A site built from loops, with charged side chains beside nonpolar ones and stretches of exposed backbone, poses a problem of exchange: a binder must displace water while offering something in return to the polar groups it covers. Our example is an N-acetyltransferase from Halobacteria, or possibly one domain of it, faced by a helical minibinder of 80 residues. Every structure and every effect on binding described here comes from computation, not experiment.

Target sequence: MDDSRFAILEGVDVGDDCTIHDQVNLYKCRIGQGTKIDAFVYVESDVSIGTNCTIRASTFIPTGVTIGDRVFVGPNVTFTNDRYPSASDEWELEETHIEDDVGIGAGAVVLPGVRIGSGATVGAGAVVTDDVPAAATVAGNPATVIDGHPPTDNGNGHSGTNESEPG

Starting binder: MTTREFAREVVKVMSKEQRQELLDAIDAGDDDEVRDEMMEAYLTYAAENGANQEGRDMMMAMIKELKEASKAMLRELINQ

Folding the sequences together gives this model.
Amino acid sequence: MDDSRFAILEGVDVGDDCTIHDQVNLYKCRIGQGTKIDAFVYVESDVSIGTNCTIRASTFIPTGVTIGDRVFVGPNVTFTNDRYPSASDEWELEETHIEDDVGIGAGAVVLPGVRIGSGATVGAGAVVTDDVPAAATVAGNPATVIDGHPPTDNGNGHSGTNESEPG
Amino acid sequence: MTTREFAREVVKVMSKEQRQELLDAIDAGDDDEVRDEMMEAYLTYAAENGANQEGRDMMMAMIKELKEASKAMLRELINQ
């Protein structure tokens, strides 16, 4: 049906096997293989989104954000790159990096210039103001690390990367 | 904690609207949407309760395969 919902894609590099729903606005960005972009997602120029990600509806990803592989971004997440040139004639792009295997809960806000480490969990509604360590869980406004005590079982545990290597 | 007990705690954090969306996805056979809805609920759960490796592993294992028994269990939990 030619009159179905539609999407705006301008200058976008889209990898194989992506699912891009109608009503998106993607501009001069890169979308890796296997990634799903839900409706009403808005992505600005020079954003890179890796492979096998899911970007849920109504999420905004501005210039300056780089997203790795296998990242889940919940609905209504706002990444910001707010620079304050009104106080001076100079401004500075503050890049934000979301590393692999990160989960970002619905309604979270990610401030400019943060790095969210691999495997981290950003709880729903969190306002991330500082870097998040790899594998950490953060929540709240401002977001702080919530210490969960993972059971440690070295039967098939792996380390060295995000895995344990048995000795 | 069992996978069913963990799933119960995750479903408890879902709103009425979220539970209906999950049920609709299950009924439609839309496994990708079921995975996404469960991941969203898990991230809400983590915000309220913290997350540990065991809980994350249970969630990922359940949603990766999404067996019919898992979907039947989720349907039961939504309706409790």

In the starting model, the binder's third helix makes most of the contact. Its E33, D36 and E40 form salt bridges with target R56, while its M39 and L43 lie against target F72. Each candidate is compared with the parent, the best design so far, and substitutions always refer to the binder.

For the D36Y variant, predicted affinity falls sharply relative to the parent. The aspartate pairs with target K36 and R56 and touches F72, although it also sits near the like charge of target D38. With tyrosine, no reliable binding arrangement emerges. A bulky, neutral ring cannot replace those salt bridges, which probably explains the loss.

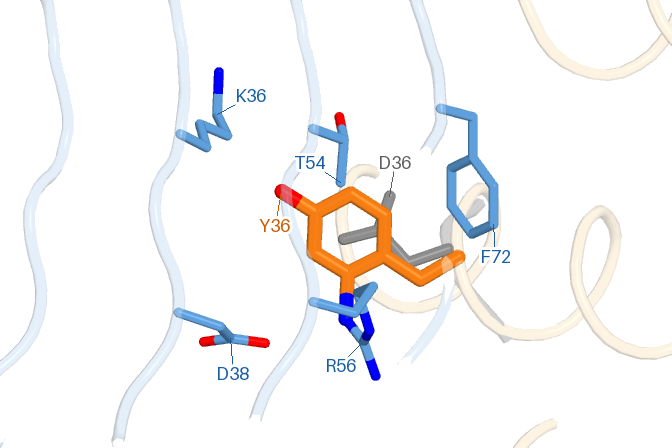
D36Y is shown near target K36, R56 and F72, with the old side chain in gray, the new one in orange and target residues in blue. Dashes in these pictures mark polar contacts in a single prediction; the text counts only contacts that most of the models share.

Introducing R56Y into the binder greatly lowers its predicted affinity. This arginine, in the binder's fourth helix, only grazes target D101, G119 and T121, and tyrosine makes no lasting contact. Attraction to the acidic D101 may matter, but such light contacts do not fully explain so large an effect.

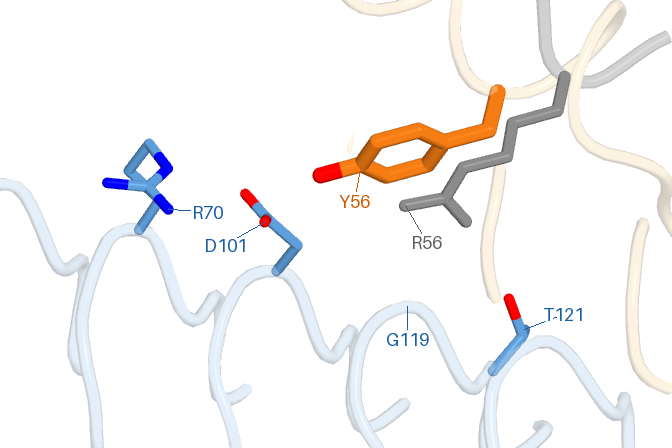
Binder R56Y is shown with target D101, G119 and T121.

With D32A and E37G in place, the binder is predicted to match the parent. In the third helix, D32 brushes target K36 and E37 brushes target R56, and neither replacement keeps that contact. Acids on the fringe of a basic patch appear dispensable here. Without a gain, the parent stays.

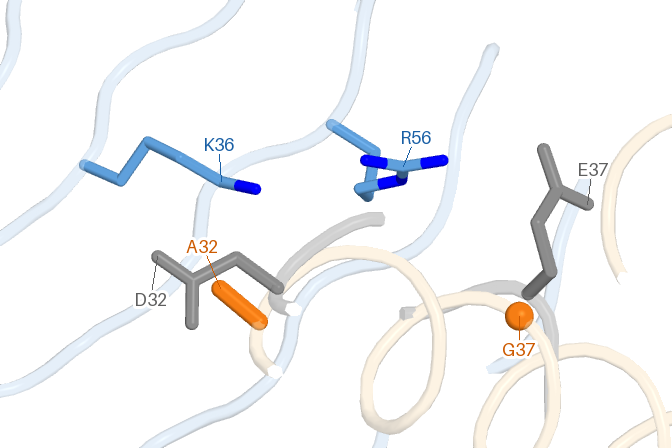
D32A and E37G are shown with target K36 and R56.

For A47S, computed affinity stays level. Alanine, late in the third helix, rests against target G123, and serine reaches both G123 and A124. Both side chains are small enough for a close approach to the backbone, and the hydroxyl brings no evident benefit.

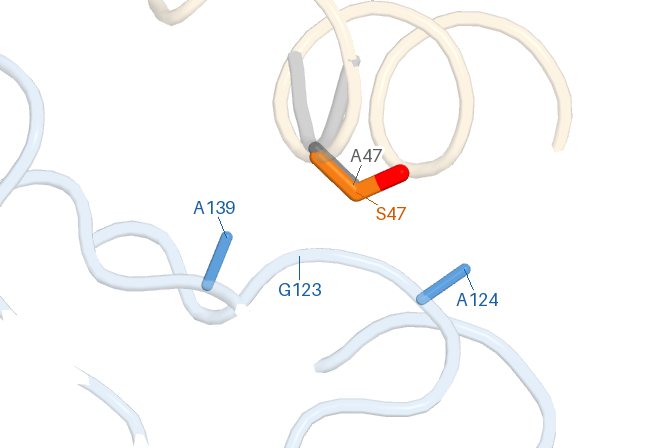
A47S is shown beside target G123, A124 and A139.

Introducing Q53G leaves predicted affinity about the same. Neither residue holds a persistent target contact from this position in the fourth helix, so removing the side chain seems to cost little in this pose.

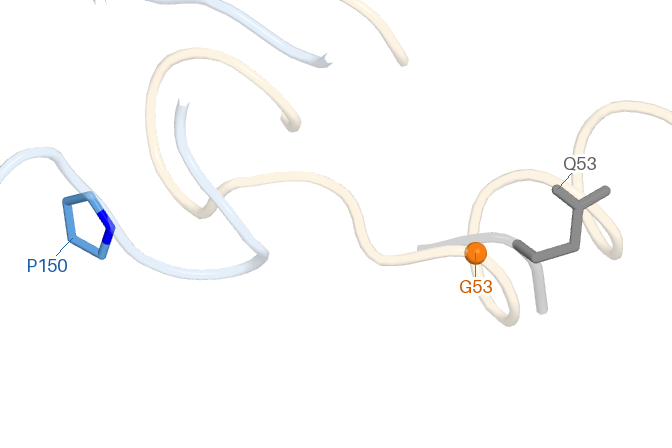
Q53G is shown with target P150.

With L43H and A46G together, the binder is predicted to fall far short of the parent. L43 nestles against target F72, G103, I104 and G105, and its backbone hydrogen-bonds to that of A124. A46 lightly touches target T121, T137 and I146. The variant has no dependable bound pose. Histidine may be too polar for the leucine's place, and glycine may loosen the helix, but their effects cannot be separated.

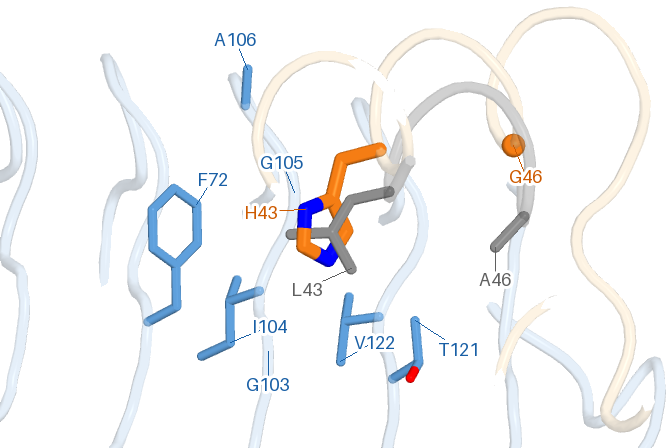
L43H and A46G are shown with target F72, G103, I104, G105 and T121.

For the variant carrying E40P and N52K, predicted affinity drops steeply. E40 bridges to target R56 and lies against F72 and P75, while N52, in the loop after the third helix, contacts target P151. Again the model settles on no trustworthy pose. Proline lacks the backbone NH that a helix needs, making it a plausible cause, though this pair alone cannot establish that.

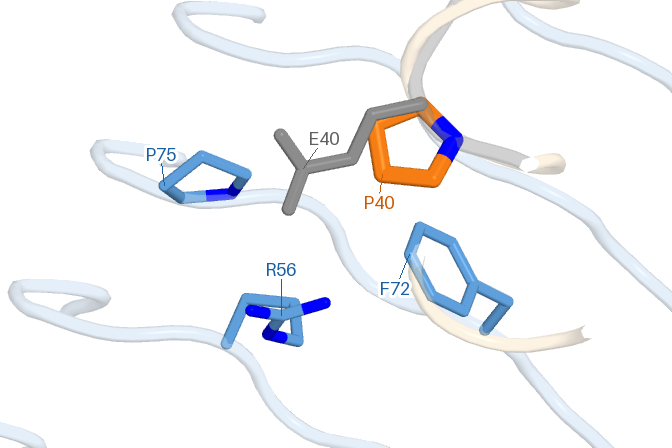
E40P is shown with target R56, F72 and P75.

Introducing E33Q and E40V roughly preserves predicted affinity. Both glutamates give up their salt bridges to target R56. Glutamine barely reaches that arginine, and valine keeps the contact with F72 but loses P75. These charges therefore seem optional, perhaps because binder D36 remains. The parent is unchanged.

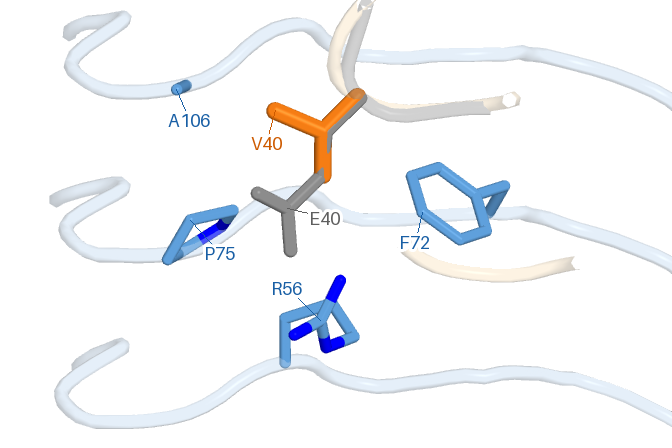
E40V is shown with target R56, F72 and P75, with the old binder superimposed on the new pose.

With Y42F in place, the binder is predicted to outbind the parent. Tyrosine at this third-helix position has no stable target contact, whereas phenylalanine just reaches target T121. Removing the hydroxyl may let the ring approach without having to shed water from a polar group, although the new contact is slight. This candidate becomes the parent.

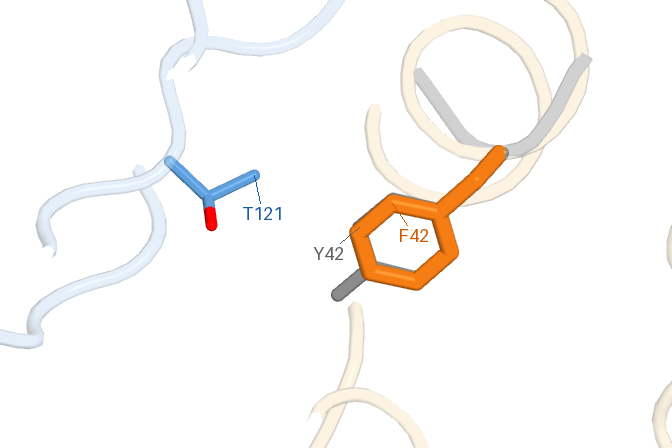
Y42F is shown beside target T121, with the old binder superimposed on the new pose.

For E40P alone, predicted affinity falls far below that of the new parent. The glutamate's contacts with target R56, F72 and P75 give way to a complex with no reliable pose. Since valine was tolerated here alongside E33Q, the likelier explanation is distortion of the helix by proline rather than loss of charge.

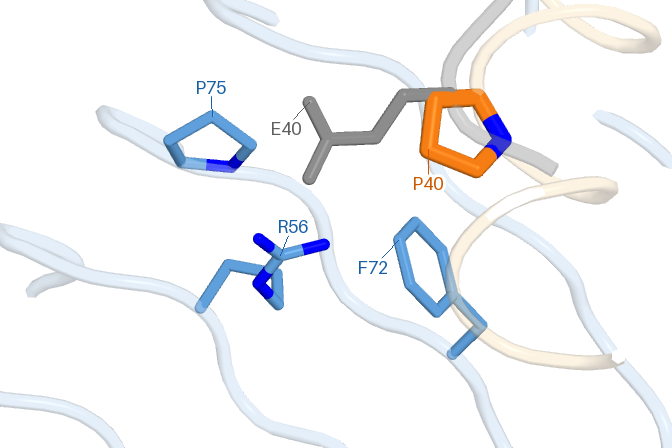
E40P is shown against target R56, F72 and P75.

Introducing D57K and M62Y raises predicted affinity. Neither fourth-helix position touches the target consistently, before or after, but the pose shifts. Binder M1 gains a backbone hydrogen bond with target T152, binder F6 meets target P151, and binder R35 moves near the like charge of target K36. The benefit is presumably indirect and cannot be assigned to either substitution. Both pass into the parent.

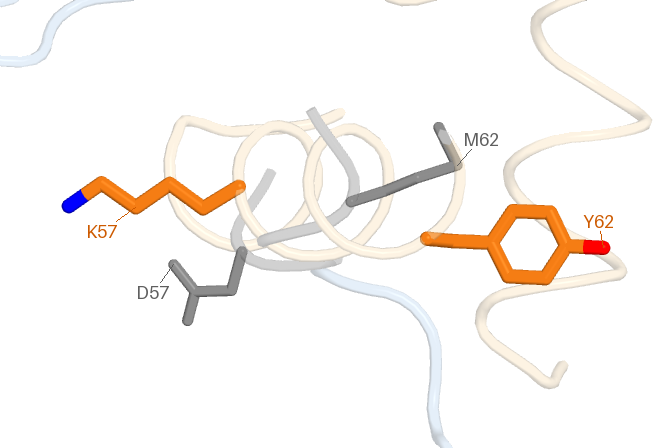
D57K and M62Y are shown, with no target residue close enough to draw.

With L66N in place, the binder is expected to bind more tightly than the parent. This loop position has no sustained target contact as either leucine or asparagine, so contacts do not explain the gain. Asparagine often suits turns, which offers one possible reason. L66N is carried forward.

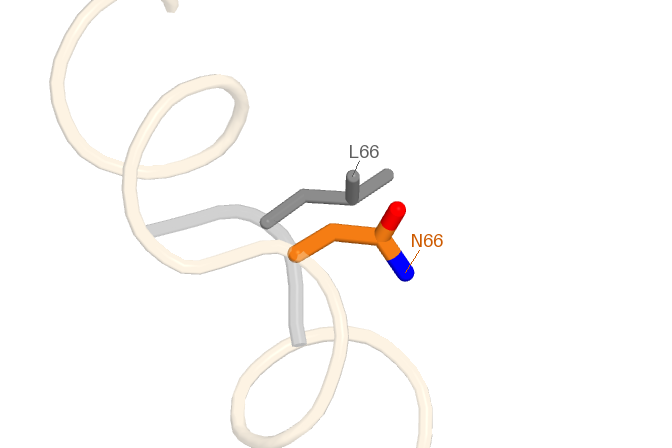
L66N is shown, with no target residue nearby.

For R35K, predicted affinity holds steady. The third-helix arginine sits near target K36, whereas lysine lightly contacts target T54 instead. The positive charge remains, so any relief from repulsion may be small. The parent keeps its arginine.

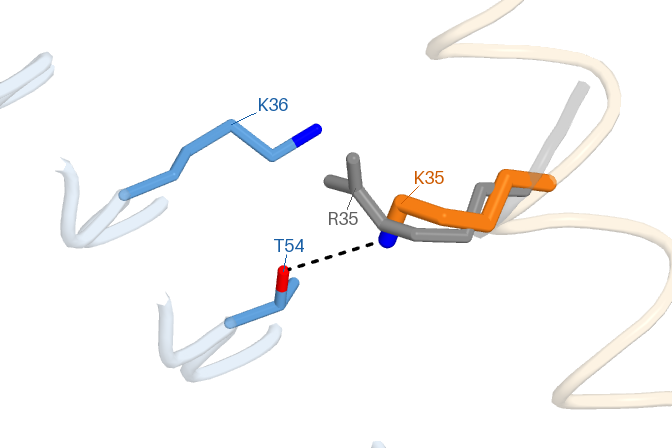
R35K is shown with target K36 and T54.

Introducing R56F and N79A sharply lowers predicted affinity. Binder R56 grazes target D101 and phenylalanine loses that contact, while position 79, in the fifth helix, has no steady contact either way. The pose shifts, giving binder E33 salt bridges to target K36 and R56, and binder E37 one to target R56. Meanwhile, binder F42, A51 and Q53 lose their contacts with target T121, T137 and G119, respectively. The earlier R56Y result casts suspicion on the aromatic substitution, although N79A is never tested alone.

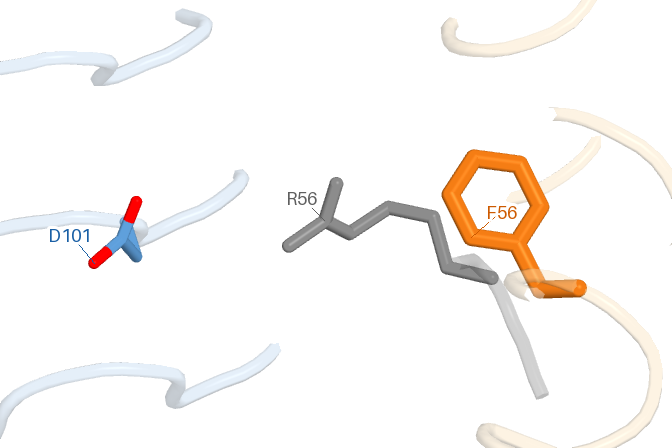
Binder R56F is shown with target D101.

With N52L in place, the binder is predicted to underperform the parent. The loop asparagine now rests against target G148, whereas leucine only skims D147. The pose shifts and the same salt bridges form through binder E33 and E37, but binder A51 loses its backbone hydrogen bond to target T137, and binder Q53 leaves target G119. The added ion pairs apparently do not compensate for unseating this loop.

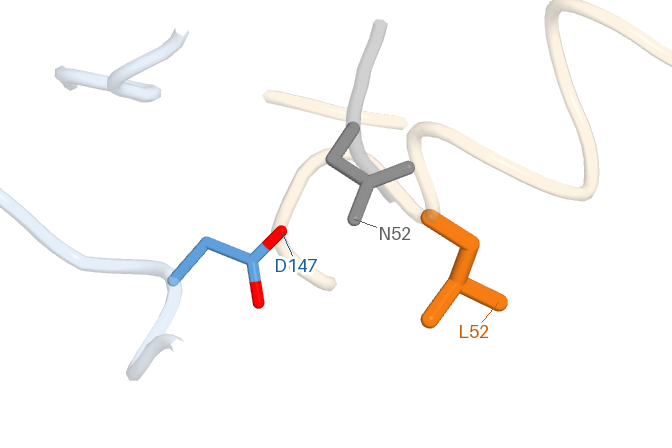
N52L is shown with target D147, with the old binder superimposed on the new pose.

The best design overall carries Y42F, D57K, M62Y and L66N. It has a confidently modelled interface and is predicted to bind far better than the starting binder.

Final binder: MTTREFAREVVKVMSKEQRQELLDAIDAGDDDEVRDEMMEAFLTYAAENGANQEGRKMMMAYIKENKEASKAMLRELINQ

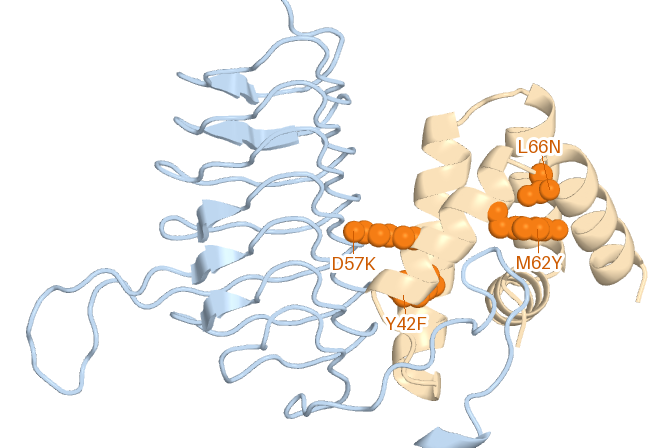
The whole final complex is shown with the target in pale blue, the binder in pale orange and the changed side chains as orange spheres.

For this target, the predictions favor an intact third helix with an acid at binder position 36, facing target K36 and R56, and nonpolar side chains at 39 and 43 against target F72. They prefer phenylalanine to tyrosine at binder position 42, beside target T121, and accept alanine or serine at 47, beside target G123. They also favor keeping binder N52 and R56, along with the pose in which binder A51 hydrogen-bonds to target T137 and the binder's N-terminal region meets target P151 to D153. Away from the interface, they support the pair K57 and Y62, as well as N66.

The binder's acids at 32, 33, 37 and 40 appear replaceable, and extra salt bridges alone do not ensure a predicted gain. The changes to avoid in the binder are proline at 40, tyrosine at 36, aromatic rings at 56, leucine at 52, and the combination of histidine at 43 with glycine at 46.